Researcher: The surface this nanobody covers lies on a bacterial DUF302 domain-containing protein, where the N-terminal strand and the loop after it meet the C-terminal helix.

The target sequence is MSYFIRLSTNFKFDDAIDRMTKALQTEGFGILTDIDVKATLKEKLDVDFKKYRILGACNPSFAYKAFQVEDQIGIMMPCNVTVIEQDNGHVDISIMDPTAAFNVIENEELQPFAVELKNRLERCLTYLEEE

The starting nanobody is QVQLQESGGGLVQPGGSLRLSCSASGSDRAFNIMGWYRQALGKQRELVANIAKGGRANYIDSVKGRFTISRDNAKNMVYLQMNSLKPEDTAVYFCNAVPGIGSSGDDDYDYWGQGTQVTVSS

This is the structural model for those sequences.
């Protein structure tokens, strides 16, 4: 079982981020965190790394309900999305697979939330595949 | 299993035209990006053009205005119309296909055709 779902695109890197952010908003997600891995590694280690962005996506209503059934679920949230420019020039957009990620939590009340969260995140990738 | 089959290569004089075709078979996965690469003798394989499922196309600068990539999603085909051909376009041209949305790490590899020779010479 893979922990991610991926779409390879021919978007430019910054365009991919803009498009995914808008798709996430359509499905009710806001961006809570934004990590520029390339810039961070240059700053901290003085190494040149490929363009790599980590976006923390959150749907507040969904998160509130999840907290009501599992106190420690915040360790698995927000849902991370990665945007990576690969050596071949493609830009990969990947989402966490919540059904795989939440599987290590022995709490059956989370399974409907994991499925719905996965469906919403997958629709975001589908919107971008169709563009 | 996925198979990509190129056709349309050949010998042509400078200024001439060729149309390459590539059919993809053997997959129930949708291909998100299809494209053409080329490899001239003694050189590394390079991108020529790619096209997304929705029609967004990219070209390298040396072929812009001369080459047009297109695809037929219903037939799982990609095409490269090559106009105003130059000797520098001589190469083996390879079809490439990239899978659509996937949750598995076991097959995110690109698929490649066997290549078709394009020779531009008088």
């Amino acid at each position: 079982m893979s922990y991610f779902i991926r779409l390879s695109t021919n978007f430019k890197f910054d365009d991919a981020i803009d498009r995914m952010t808008k798709a996430l908003q359509t499905e009710g997600f806001g961006i809570l965190t934004d990590i520029d891995v390339k810039a961070t590694l240059k700053e901290k280690l003085d190494v040149d790394f490929k363009k790599y962005r980590i976006l923390g996506a959150c749907n507040p209503s969904f998160a509130y309900k999840a907290f009501q059934v599992e106190d420690q679920i915040g360790i698995m949230m927000p849902c991370n999305v990665t945007v990576i420019e690969q050596d071949n020039g493609h830009v990969d957009i990947s989402i966490m697979d919540p059904t795989a990620a939440f599987n290590v939590i022995e709490n059956e009340e989370l399974q409907p939330f994991a499925v719905e969260l996965k469906n919403r995140l997958e629709r975001c990738l589908t919107y971008l595949e169709e563009e | 299993q996925v198979q990509l089959q190129e056709s349309g290569g050949g010998l042509v004089q400078p200024g001439g035209s060729l149309r390459l075709s590539c059919s993809a078979s053997g997959s129930d996965r949708a291909f998100n990006i299809m494209g053409w690469y080329r490899q001239a003798l003694g050189k590394q394989r390079e991108l020529v053009a790619n096209i997304a499922k929705g029609g967004r196309a990219n070209y390298i600068d040396s072929v812009k205005g001369r080459f047009t990539i297109s695809r037929d999603n219903a037939k799982n085909m990609v095409y490269l119309q090559m106009n105003s051909l130059k000797p520098e376009d001589t190469a083996v041209y390879f079809c490439n296909a990239v899978p659509g949305i996937g949750s598995s790490g076991d097959d995110d590899y690109d698929y490649w055709g066997q290549g078709t020779q394009v020779t531009v010479s008088s």

How do they fit together?

Modeller: Every structure and outcome here is a computed prediction, untested by experiment. Numbering is sequential along each chain, not by an antibody scheme. The binder's CDR1 lies over target L7 to N10, while CDR2 hydrogen bonds to N10 and forms a salt bridge with E129. CDR3 spans the strand and the helix. This design is the current lead until something beats it.

Researcher: What does S103->V in CDR3 do?

Modeller: Predicted binding is essentially unchanged. Valine, like serine, only grazes target S2 and F4. The salt bridge to target R6 passes from binder D108 to D107, and the mutation is not kept.

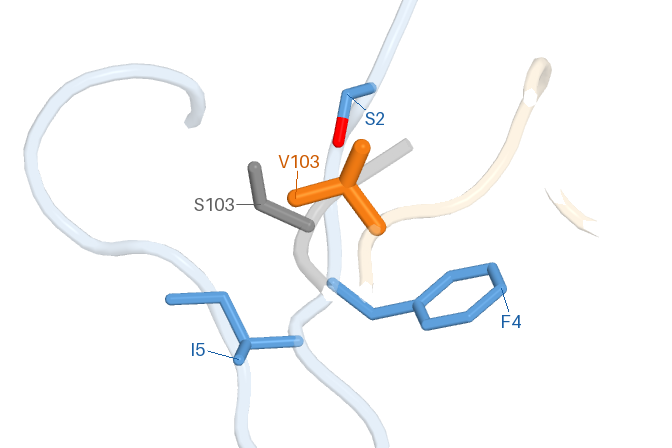
S103->V beside target S2, F4 and I5, with the old side chain gray, the new one orange and target residues blue. In every panel, a dashed line is a polar contact in that particular model; the text follows the consensus of the predictions, so the two can differ.

Researcher: And G100->E, in the same loop?

Modeller: Computed binding goes down sharply. The glycine sits at the fringe of target R6 and E129, and the glutamate candidate cannot be placed reliably. Crowding or repulsion from E129 may be responsible.

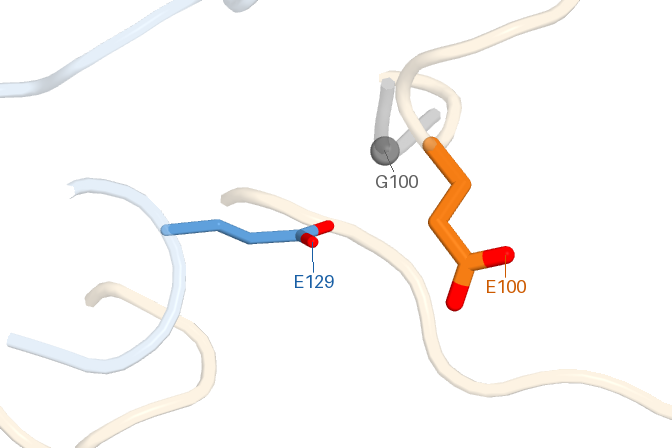
G100->E with target E129.

Researcher: How does I33->V in CDR1 fare?

Modeller: It is predicted to be neutral. Isoleucine rests against target S8, T9, N10 and H90, while valine keeps only T9 and N10. New contacts elsewhere, including binder V98 against S8, may compensate.

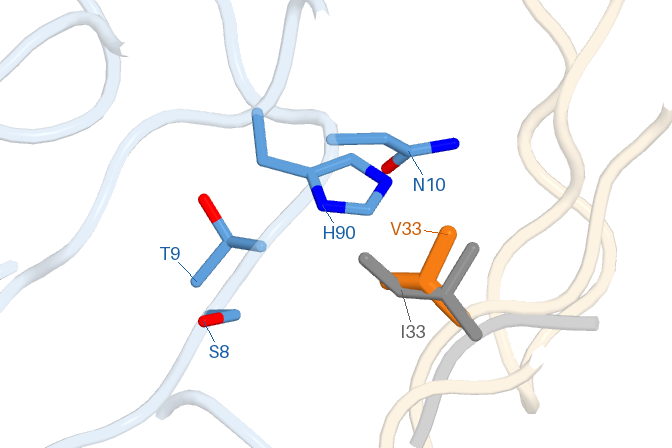
I33->V among target S8, T9, N10 and H90.

Researcher: What about I33->F?

Modeller: Predicted affinity is far lower, and no dependable binding arrangement emerges. Since valine is tolerated, the space between target S8 to N10 and H90 probably accepts a modest aliphatic group but not a bulky ring.

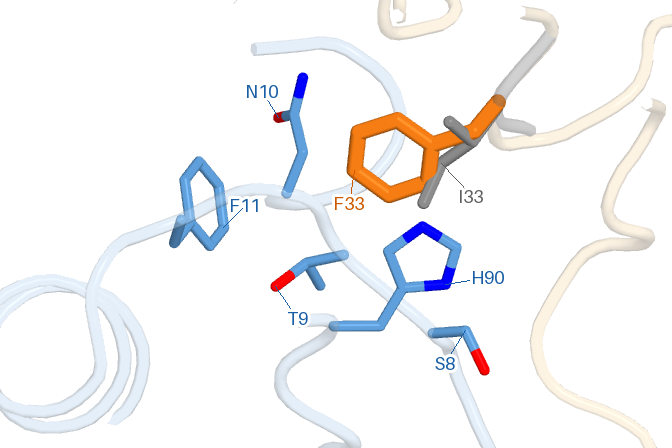
I33->F laid onto the earlier design's pose, with target S8, T9, N10, F11 and H90.

Researcher: What happens with N58->Y in CDR2?

Modeller: This candidate is predicted to bind worse. Asparagine hydrogen bonds to the backbone of target N10, whereas tyrosine merely brushes that residue, and binder I33 also loses its packing there. The short amide seems better matched to this loop.

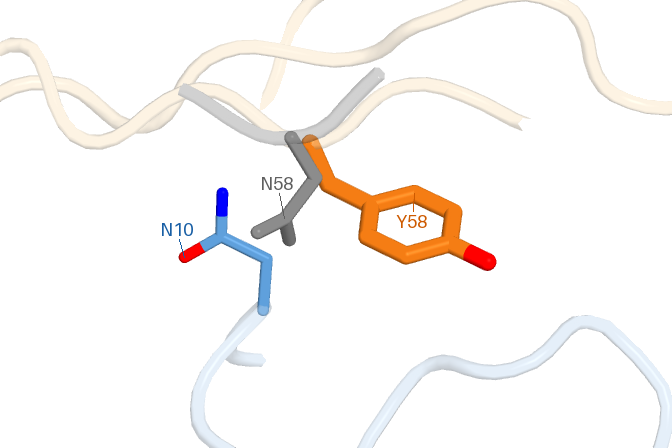
N58->Y next to target N10.

Researcher: And D108->Y in CDR3?

Modeller: Computed binding stays about level. Aspartate forms a salt bridge with target R6. Tyrosine gives that up but lies against R6 and S8, hydrogen bonding to the serine's side chain and backbone. It looks like an even trade, so the starting design remains the current lead.

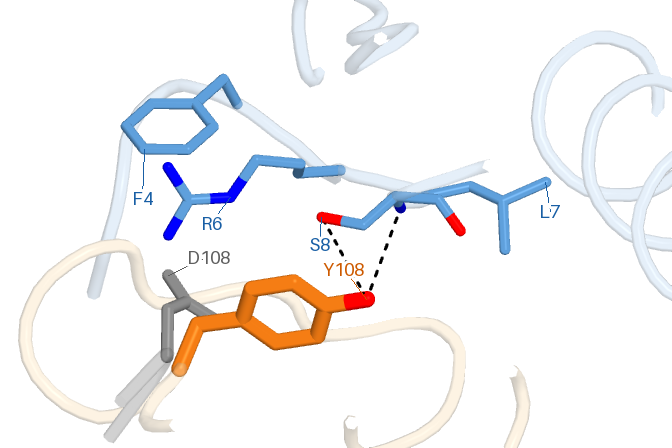
D108->Y with target F4, R6, L7 and S8.

Researcher: What does S103->Y give?

Modeller: Predicted binding is improved, and this becomes the current lead. Where serine hardly meets the target, tyrosine packs against I5 and hydrogen bonds to E122, linking strand and helix. That reach may be what valine lacks. Next door, binder S104 gains hydrogen bonds to target S2 and Y3, although some packing elsewhere is lost.

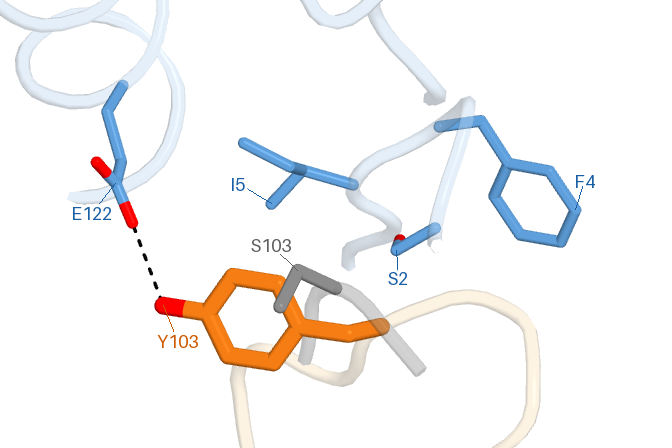
S103->Y among target S2, F4, I5 and E122.

Researcher: With Y103 carried forward, how does G100->D do?

Modeller: It is predicted to be strongly deleterious. Glycine lightly touches target R6, L7 and E129, and with aspartate the complex becomes uncertain. Both acids fare badly here, but they cannot tell us whether the trouble is charge or having a side chain at all.

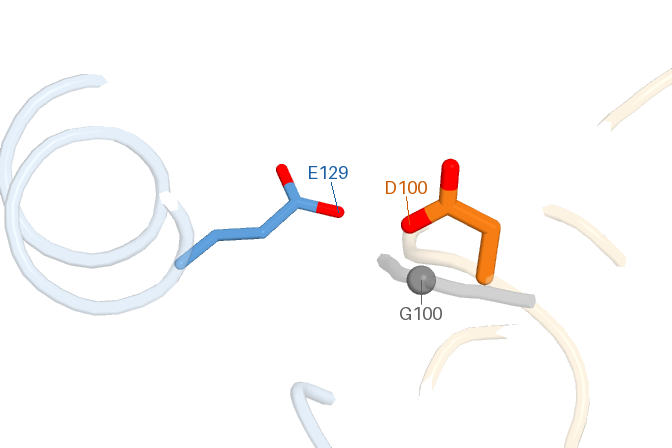
G100->D with target E129.

Researcher: What about N50->R in CDR2?

Modeller: Predicted binding is greatly reduced. The asparagine hydrogen bonds to target N10, and the arginine candidate has no trustworthy placement. A long, charged side chain plausibly cannot fit where the compact amide does.

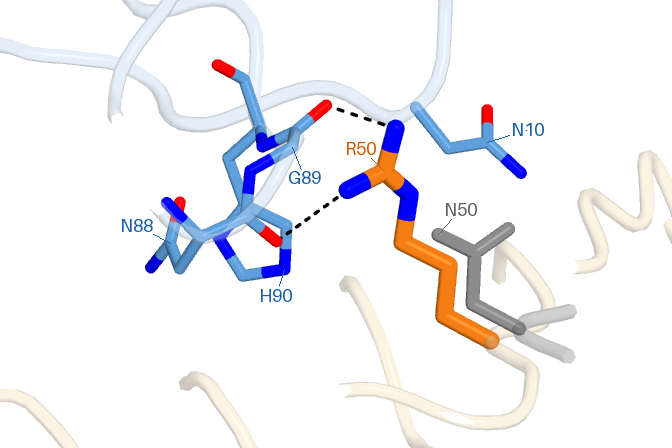
N50->R near target N10, N88, G89 and H90.

Researcher: And S104->L in CDR3?

Modeller: Predicted affinity is lower. Serine makes a web of hydrogen bonds with target S2 and the backbone of Y3 and F4. Leucine retains only its backbone bond to S2 and packing against F4, and binder Y109 comes away from target R6. This exposed backbone appears to favor a small hydroxyl partner.

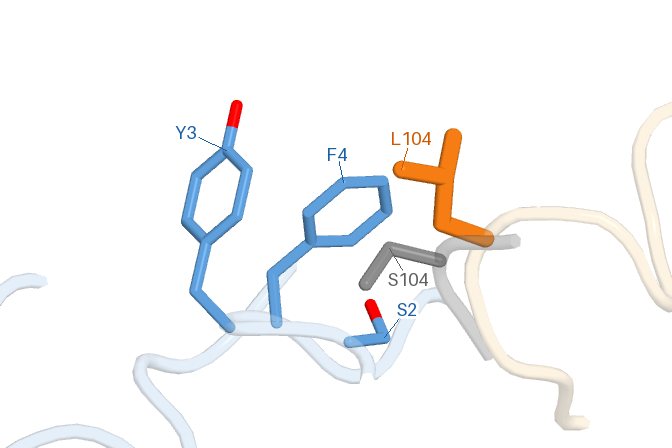
S104->L beside target S2, Y3 and F4.

Researcher: How about N96->D, at the base of CDR3?

Modeller: Predicted affinity is much the same. Either residue only skims target H90, so the added charge seems to find little use. Binder I101 regains contact with target T126, but the current lead stands.

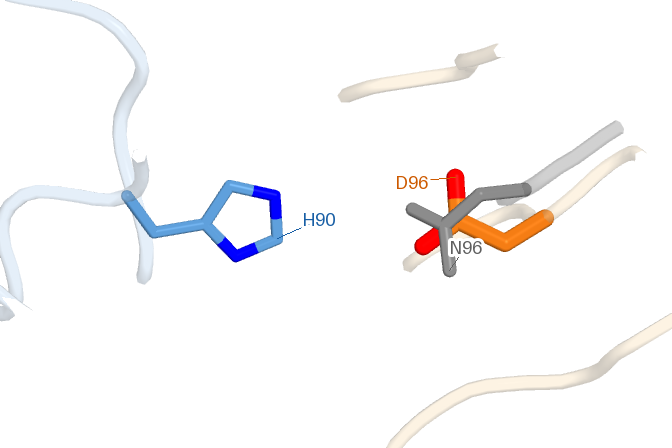
N96->D with target H90.

Researcher: What comes of G54->F in CDR2?

Modeller: The mutation is predicted to be neutral and is not kept. A backbone hydrogen bond with target E131 gives way to ring packing on E130. Elsewhere, binder I101 picks up target T126 while binder S104 loses a bond to F4, so gains and losses may cancel.

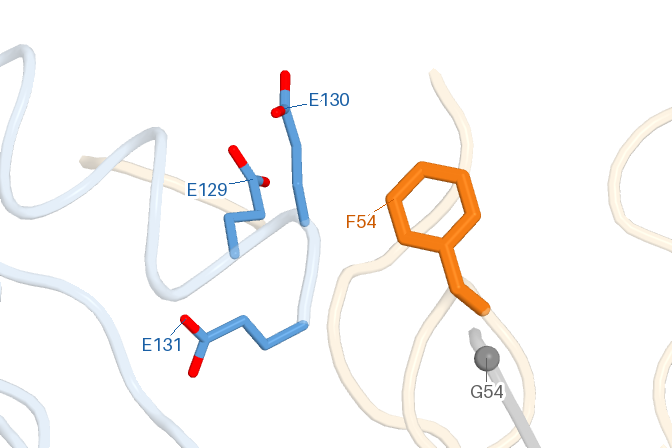
G54->F alongside target E129, E130 and E131.

Researcher: And G102->E in CDR3?

Modeller: Computed binding hardly moves. Glutamate preserves glycine's backbone hydrogen bond with target R6 and adds a salt bridge to it. Exposed ion pairs often barely repay the cost of shedding water, which may apply here. Glycine stays.

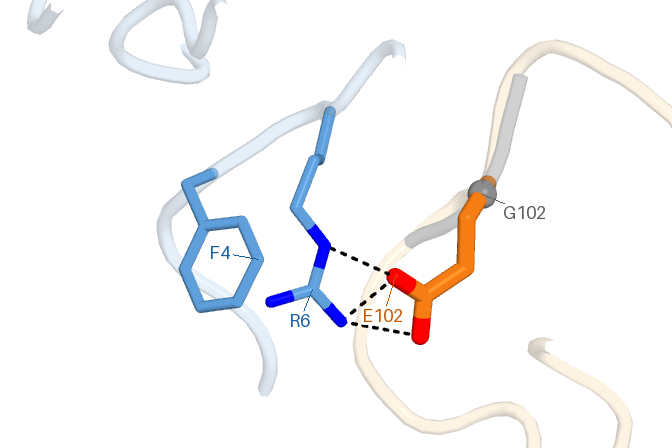
G102->E with target F4 and R6.

Researcher: What does Y109->D do, further along that loop?

Modeller: Predicted binding is about unchanged, so the current lead holds. Tyrosine leans on target R6 and hydrogen bonds to S8, while aspartate makes no lasting contact. The contacts do not explain why that loss costs so little.

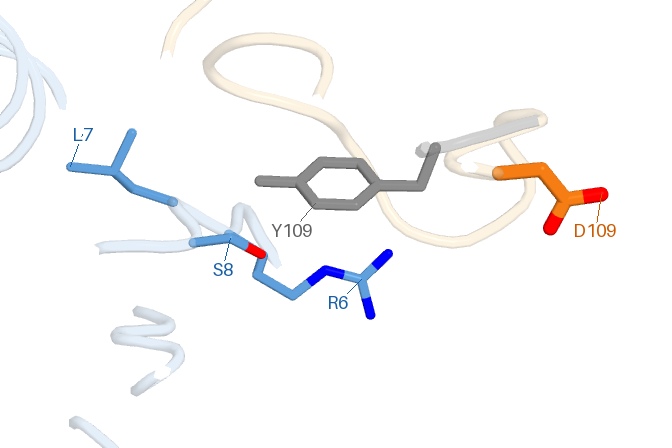
Y109->D near target R6, L7 and S8.

Researcher: How does G102->Y fare?

Modeller: This candidate is predicted to bind better and becomes the current lead. The backbone bond with target R6 survives, the ring settles against F4 and R6, and binder Y103 now also packs against target E122. Given the glutamate result, covering the phenyl ring and arginine side chain seems worth more than pairing charges.

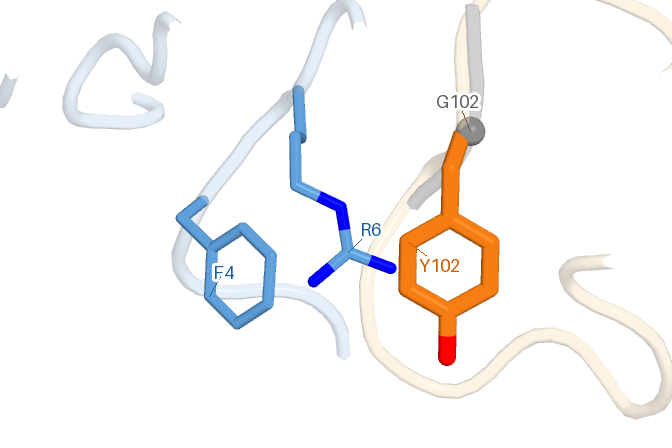
G102->Y with target F4 and R6.

Researcher: With both tyrosines in place, what about G54->A?

Modeller: Computed binding goes up, and the mutation is kept. In the current lead, this glycine no longer has a stable target contact, whereas alanine rests against E131. Binder N32 and K53 gain packing on target E129, and binder N50 on N10, though I33 leaves target S8. A methyl may steady the loop and seat it more snugly than phenylalanine does, but those two mutations sit in different backgrounds.

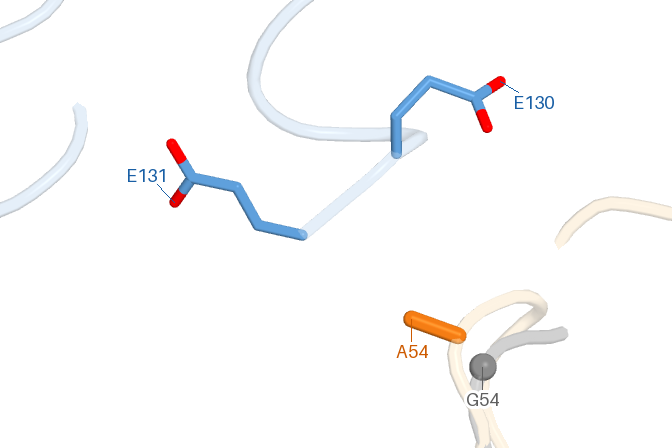
G54->A beside target E130 and E131.

Researcher: Which design is best overall?

Modeller: It carries G54->A/G102->Y/S103->Y, and its predicted affinity is far higher than the starting design's, with a confidently modelled interface.

Its sequence is QVQLQESGGGLVQPGGSLRLSCSASGSDRAFNIMGWYRQALGKQRELVANIAKAGRANYIDSVKGRFTISRDNAKNMVYLQMNSLKPEDTAVYFCNAVPGIYYSGDDDYDYWGQGTQVTVSS

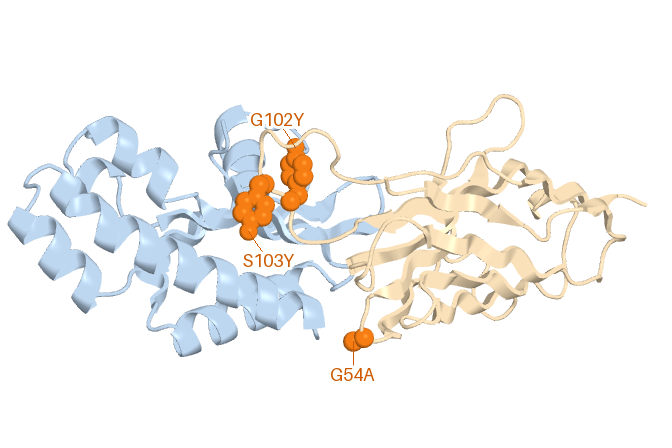
The whole final complex, with the target pale blue, the binder pale orange and side chains that differ from the start as orange spheres.

Researcher: So what does this target want from a binder?

Modeller: The predictions favor a CDR3 that hydrogen bonds along the target's N-terminal backbone and covers the adjacent side chains with aromatics. On the binder, that means tyrosine at 102 over target F4 and R6, tyrosine at 103 reaching I5 and E122, and a small polar serine at 104. Hydrophobic I101 rests on target L125, though no candidate probes it.

Around target N10, they favor short amides at binder positions 50 and 58 and a modest aliphatic residue at 33. At the acidic C-terminus, alanine suits binder position 54, beside K53 and its salt bridges to target E129 and E130.

They argue against acids at binder position 100, phenylalanine at 33 and arginine at 50, and less strongly against replacing the hydrogen bonds at 58 or 104 with bulk. An extra salt bridge to target R6 is not, by itself, enough to raise predicted affinity.